# Nanobody substitutions against RNA polymerase subunit epsilon

The starting design is a 124-residue nanobody (VHH) modelled against the DNA-directed RNA polymerase subunit epsilon of Pediococcus. It lies along a strand of the target, using its framework as well as all three CDR loops. Every structure and binding outcome here is computed, and none is measured.

Target sequence: MIFKVLFQTAAESTPKRETTESIYLEAPTKEDAIQLVEDNTDYNIEFVEPLEGKSLEYEQQSVNYKLTKF

Starting design: EVQVVESGGGLVQPGGSLRLSCAASGFEFNSYDLSVAWYRQAPGNQHERVAIIFSEGGTLYRDSVKGRFTISRDNAKNTGYLQMNSLKSEDTAVYYCATVGYPHGELSQLTKYWGQGTQVTVSS

Predicted structure:
């Protein structure tokens, strides 16, 4: 299952002006997706959503769509 | 005006407790698929995420607060909470609430709000 993970990087952020970033990863469950990011990055996860059907197709049309592998 | 407002900060002795609230103004939690997070920043330091609660109720905590802090939310009241027990001087900081998510609907865009912060001071 594909998940979109929204996050902030701690090293470059301020509480009031931080730009949320996103990555895409494959995992069996949302909990597994969260764990993969927590185990492999310093990212502050802000939102995790499963992508399927039309939502996934929409994201995959972006020239910047790319699965992150850890 | 659309915003979140933190409250519940104050001066407390080590070992004490405080409960922070994060109230939405101008929007309703139930109109969104959103997360509520608490950040803190001590003078001279970068911010750090303390805890987050996702829309389905899952939570993450910073290791230094696990077992002492509990994040929760009440969608009917448009409010997130951070219960802070067994407070230590190292918890002294300005605490900020952040909400991140998507309003329901086909034309939804990522929405995020940050509050102005509430001071927590843990001192003898």
């Amino acid at each position: 299952m594909i998940f979109k993970v929204l996050f902030q990087t701690a090293a470059e952020s301020t509480p009031k002006r931080e730009t949320t970033e996103s990555i895409y990863l494959e995992a069996p469950t949302k909990e597994d997706a969260i764990q993969l990011v927590e185990d492999n990055t310093d990212y502050n996860i802000e939102f995790v959503e499963p992508l399927e059907g039309k939502s996934l197709e929409y994201e995959q049309q972006s020239v910047n769509y790319k699965l992150t592998k850890f | 005006e659309v915003q979140v407002v933190e409250s519940g900060g104050g001066l407390v002795q080590p070992g004490g407790s405080l409960r922070l609230s994060c109230a939405a103004s101008g929007f309703e939690f139930n109109s969104y698929d959103l997360s509520v997070a608490w950040y803190r920043q001590a003078p001279g330091n970068q911010h750090e995420r303390v805890a987050i609660i996702f829309s389905e109720g899952g939570t993450l905590y910073r290791d230094s607060v696990k077992g002492r802090f509990t994040i929760s939310r009440d969608n009917a009241k448009n409010t997130g909470y951070l219960q802070m027990n067994s407070l230590k001087s190292e918890d002294t900081a300005v605490y900020y609430c952040a909400t991140v998510g998507y309003p329901h609907g086909e034309l939804s865009q990522l929405t995020k709000y940050w509050g102005q912060g509430t001071q927590v001071t843990v001192s003898s």

Numbering is sequential along each chain and follows no antibody scheme. Residues belong to the binder unless marked as the target's.

At the centre of the interface, S35 and R49 hydrogen-bond to the backbone of target E46 and I45, respectively. I52 and V100 rest against target E46, while D33 and Y102 meet target F47. To one side, F54, E56 and L60 of CDR2 reach the helical target residues K30, I34 and E38. To the other, framework residues including W114 meet the loop around target P15.

Each round makes a substitution in the parent sequence, meaning the best design so far.

## Round 1: S35I

Is S35I likely to make the binder stickier toward the target?

Result: No, it is predicted to be far less sticky. S35 in CDR1 hydrogen-bonds to the backbone of target E46, and with isoleucine the binder has no reliable placement. Removing the hydroxyl and adding branched bulk probably spoils a close approach to the strand. S35 stays.

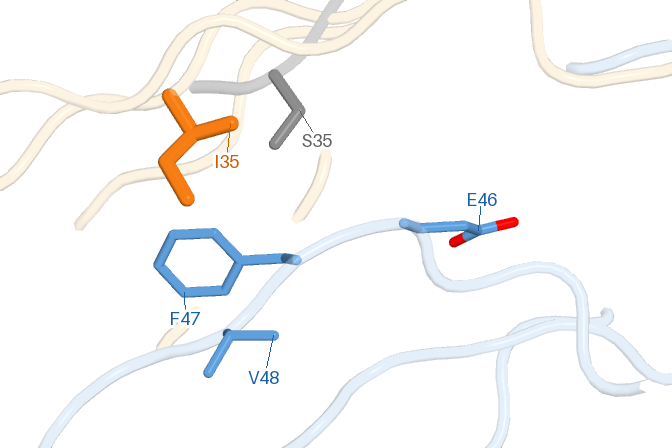
S35I is shown beside target E46, F47 and V48, with the old side chain gray, the new one orange and target residues blue. These views use one predicted model apiece and draw its polar contacts as dashes; some don't hold up in repeat predictions, and the text doesn't count them.

## Round 2: I52N

Is the I52N variant predicted to bind worse than the parent sequence?

Result: Yes, worse. I52 in CDR2 lies against target E46, whereas the asparagine variant cannot be positioned with confidence. Glutamate has a nonpolar stem beneath its charged tip, which isoleucine may cover better than a polar amide does. I52 is retained.

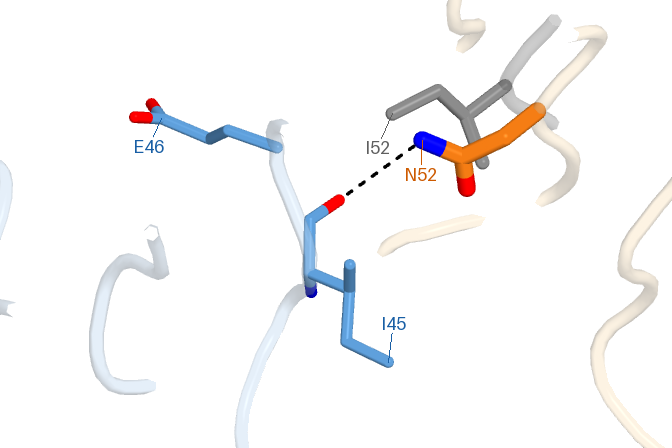
I52N is shown with target I45 and E46.

## Round 3: L34Y

Should the L34Y variant be considered a downgrade from the parent sequence?

Result: No, it is computed to be essentially a lateral move. Leucine and tyrosine both merely graze target F47 from CDR1, which may be why the larger ring matters little. V100 and L110 gain contact with target F47 without evident benefit, and the parent keeps L34.

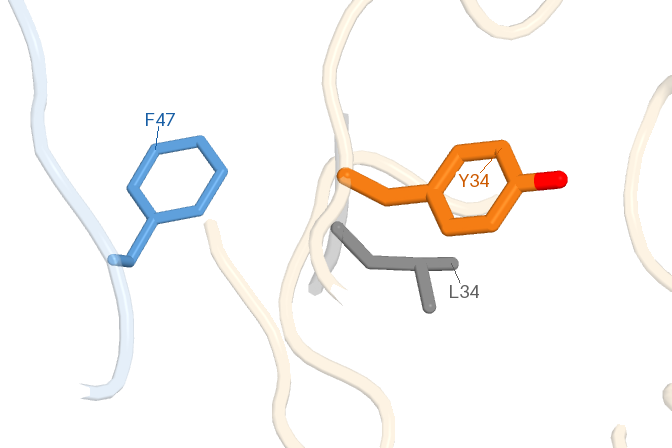
L34Y is shown with target F47.

## Round 4: K112H

Is K112H likely to make the binder stickier toward the target?

Result: Yes, it is predicted to be stickier. K112 in CDR3 hydrogen-bonds to the backbone of target E18. Histidine instead hydrogen-bonds to target Q8 and E46 and nestles against target K16, R17 and E46. Elsewhere, Y102 gains target L6, Q46 gains target A10, and H47 forms a backbone hydrogen bond with target A11.

A compact, mostly neutral ring that can donate and accept hydrogen bonds plausibly suits this patch of mixed charges better than a long, positive lysine. K112H is carried forward.

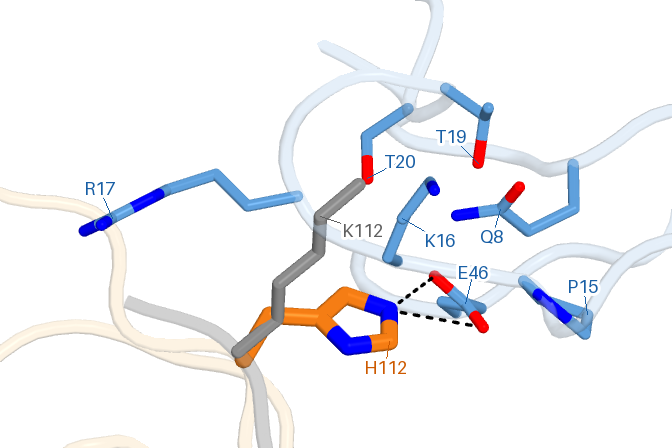
K112H is shown among target Q8, K16, R17, E46 and their neighbours.

## Round 5: L34V

Is the L34V variant expected to bind worse than the parent sequence?

Result: Yes, worse. Valine, like leucine, only brushes target F47. Contacts shift elsewhere: Y39 leaves target N44 and Q46 leaves target A10 and A11, while L60, Q109 and L110 gain target I45, R17 and F47, respectively. Since tyrosine is tolerated here, the shorter, beta-branched valine may support CDR1 less well. L34 stays.

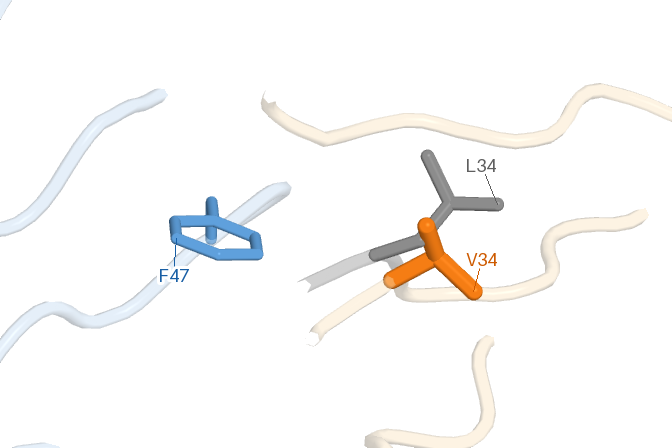
L34V is shown with target F47.

## Round 6: G101S

Should the G101S variant count as a downgrade from the parent sequence?

Result: No, it is a predicted upgrade. This CDR3 position hardly reaches target F47 before or after, so the benefit looks indirect. S35, F54 and L60 gain contact with target F47, E46 and I45, respectively. Meanwhile, Y39 loses target N44 and its hydrogen bond to target E46, and Q46 loses target A10.

Serine is less flexible than glycine and may steady the loop in a shape that seats the binder along the strand. G101S joins the parent sequence.

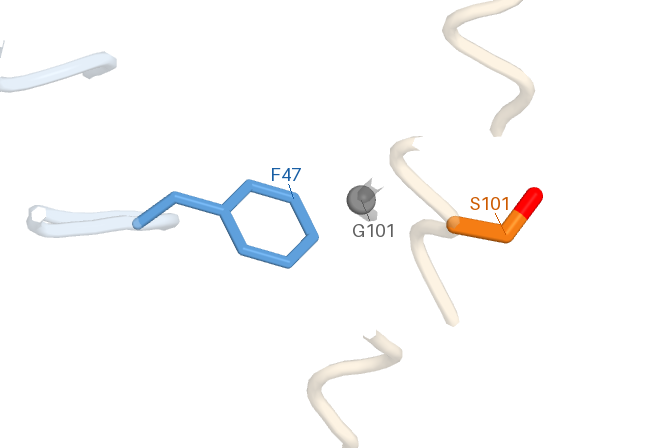
G101S is shown with target F47.

## Round 7: D33L

Is D33L likely to make the binder stickier toward the target?

Result: No, it is modelled as far less sticky. D33 in CDR1 rests on target F47, but leucine finds no lasting partner. S35 also loses target F47, and V100 loses target E46 and F47, although F54 and E56 gain contact with target I34 and K30. Leucine might seem a natural match for an aromatic ring, yet the polar aspartate may help organize the surrounding loops. D33 is retained.

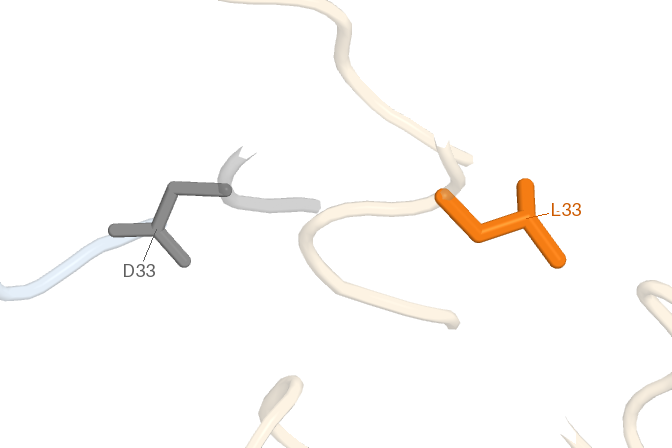
D33L is shown with the old binder laid onto the new pose and no target residue close enough to draw.

## Round 8: Y102F

Is the Y102F variant predicted to bind worse than the parent sequence?

Result: Yes, worse. Y102 in CDR3 covers the hydrophobic target residues L6 and F47. Phenylalanine keeps both and adds target E49, so lost packing does not explain the decline. The hydroxyl may suit the polar rim of this patch. Y102 stays.

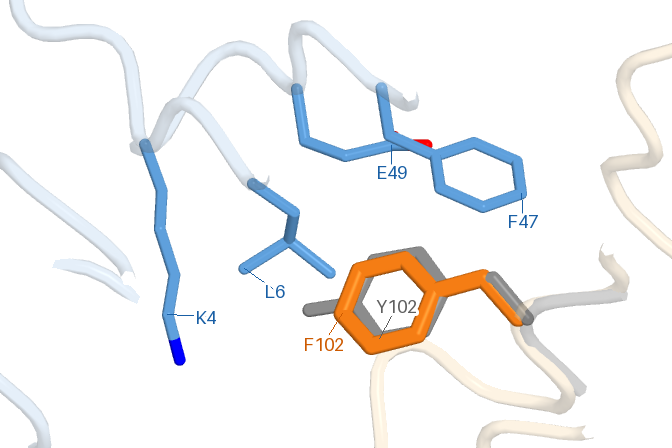
Y102F is shown with target K4, L6, F47 and E49.

## Round 9: L60F

Should the L60F variant be considered a downgrade from the parent sequence?

Result: Yes, it is a large predicted downgrade. L60 in CDR2 bridges helix and strand, touching target I34, E38 and I45. Phenylalanine keeps only the helical pair. F54 trades target E46 for target I34, and R49 gains a salt bridge to target E38. The rigid ring may fit poorly here, drawing CDR2 away from the strand. L60 is retained.

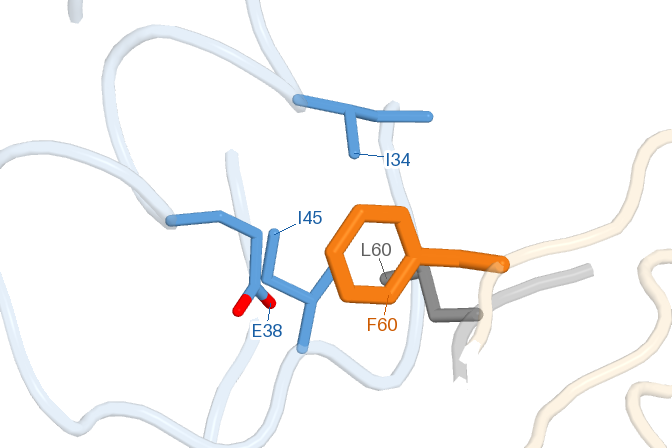
L60F is shown with target I34, E38 and I45.

## Round 10: H112D

Is H112D likely to make the binder stickier toward the target?

Result: No, it is predicted to be far less sticky. In the current parent, H112 touches target P15, K16 and E46, with hydrogen bonds to target E46 and the backbone of target R17. Aspartate replaces all this with a salt bridge to target R17, and the binder shifts. S35 and V100 lose target F47 and F54 loses target E46, while CDR2 gains contact with target I34 and K30.

Repulsion from target E46 and loss of the ring probably outweigh the new charge pair. H112 stays.

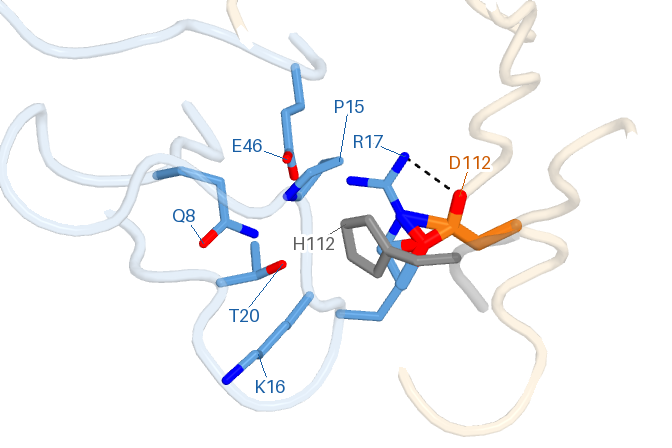
H112D is shown with target Q8, P15, K16, R17, T20 and E46.

## Round 11: L110Y

Is the L110Y variant expected to bind worse than the parent sequence?

Result: Yes, much worse. L110 in CDR3 sits against target R17, T20 and F47. Tyrosine exchanges target F47 for target L6 and adds a backbone hydrogen bond with target R17. F54 loses target E46, and D33 comes close to the similarly negative target E49. The larger side chain seems to disturb the fit around the strand. L110 is retained.

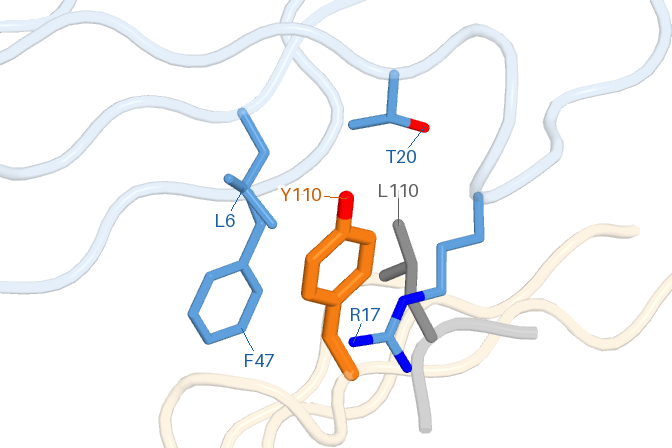
L110Y is shown with target L6, R17, T20 and F47.

## Round 12: D33T

Should the D33T variant count as a downgrade from the parent sequence?

Result: Yes, it is a predicted downgrade. Threonine touches target F47 just as aspartate does, so the contacts offer no explanation. Taken with D33L, this suggests that a small polar residue replaces aspartate only in part, and a hydrophobic one less well still. D33 stays.

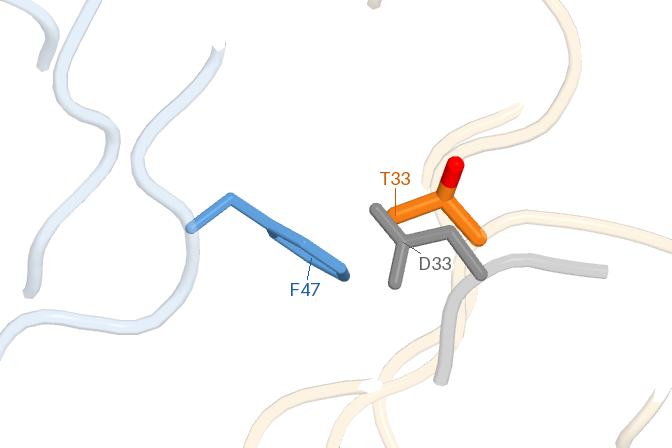
D33T is shown with target F47.

## Round 13: L110Q

Is L110Q likely to make the binder stickier toward the target?

Result: No, it is computed to be far less sticky. Leucine fits against target R17, T20 and F47, whereas the glutamine variant yields no trustworthy binding arrangement. Glutamine and tyrosine are both longer and more polar than leucine, so this site appears to prefer a compact hydrocarbon. The parent keeps L110.

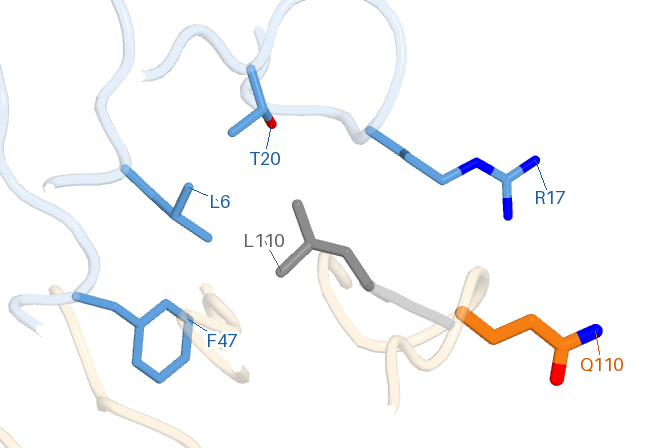
The L110Q variant is laid onto the earlier design's pose, beside target L6, R17, T20 and F47.

## Round 14: G105P

Is the G105P variant predicted to bind worse than the parent sequence?

Result: Yes, worse. G105 in CDR3 only skims target E49, and proline makes no consistent contact. With so little direct contact at stake, a plausible cause is that proline restricts a bend that glycine allows. G105 stays.

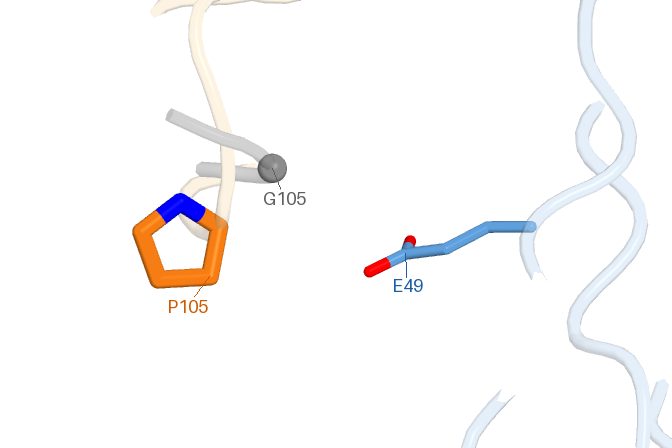
G105P is shown with target E49.

## Round 15: V100I

Should the V100I variant be considered a downgrade from the parent sequence?

Result: No, it is a predicted upgrade. Both residues lie against target E46 and F47 from CDR3, and H112 loses its hydrogen bond to the backbone of target R17. No new partner explains the gain, but isoleucine's extra carbon may fill the existing space more snugly while preserving beta branching. V100I is carried forward.

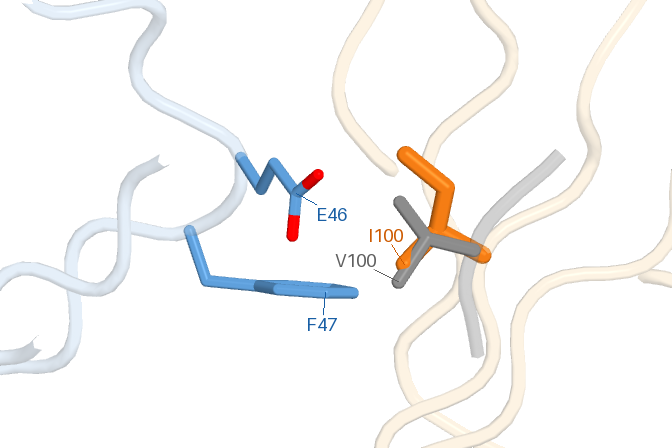
V100I is shown with target E46 and F47.

## Round 16: Y102L

Is Y102L likely to make the binder stickier toward the target?

Result: No, it is predicted to be less sticky. Leucine keeps tyrosine's contacts with target L6 and F47 and adds target E49, while D33 moves near that same negative residue. Leucine and phenylalanine both lack the hydroxyl, suggesting that hydrophobic contact is only part of tyrosine's contribution. Y102 is retained.

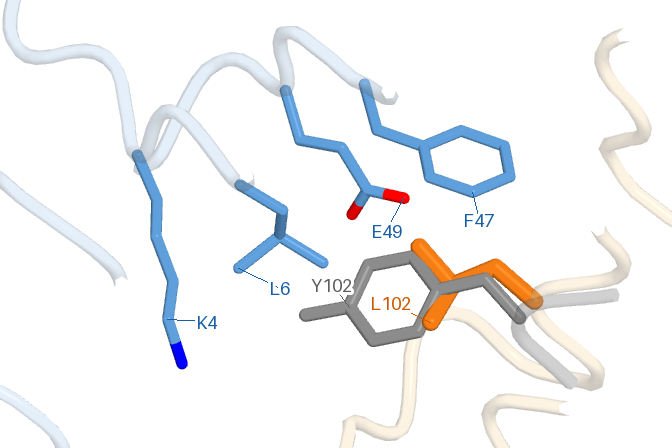
Y102L is shown with target K4, L6, F47 and E49.

## What this target wants from a binder

The best design combines K112H, G101S and V100I. It is predicted to bind far better than the starting design, with a confidently modelled interface.

Final design: EVQVVESGGGLVQPGGSLRLSCAASGFEFNSYDLSVAWYRQAPGNQHERVAIIFSEGGTLYRDSVKGRFTISRDNAKNTGYLQMNSLKSEDTAVYYCATISYPHGELSQLTHYWGQGTQVTVSS

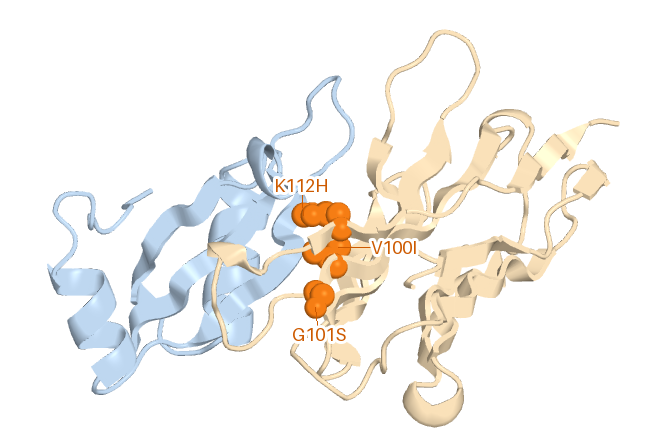
The whole final complex is shown with the target pale blue, the binder pale orange and the side chains that differ from the start as orange spheres.

The predictions favor a close fit around target E46 and F47. That means a small hydrogen-bonding serine at binder position 35, isoleucines at 52 and 100, and tyrosine at 102. On the flanks, they favor leucine at 60 and 110, and histidine at 112 to link target E46 with the neighbouring loop. R49, F54, E56 and W114 also form part of the modelled interface, although their preferences are untested.

Loop shape appears to matter too: the predictions favor aspartate at 33, leucine or tyrosine over valine at 34, serine at 101 and glycine over proline at 105. They disfavor aromatic bulk at 60 and 110, polar amides at 52 and 110, hydrophobic replacements at 33 and 35, and loss of the hydroxyl at 102. They also disfavor aspartate at 112, whose salt bridge comes at the cost of contact with the central strand.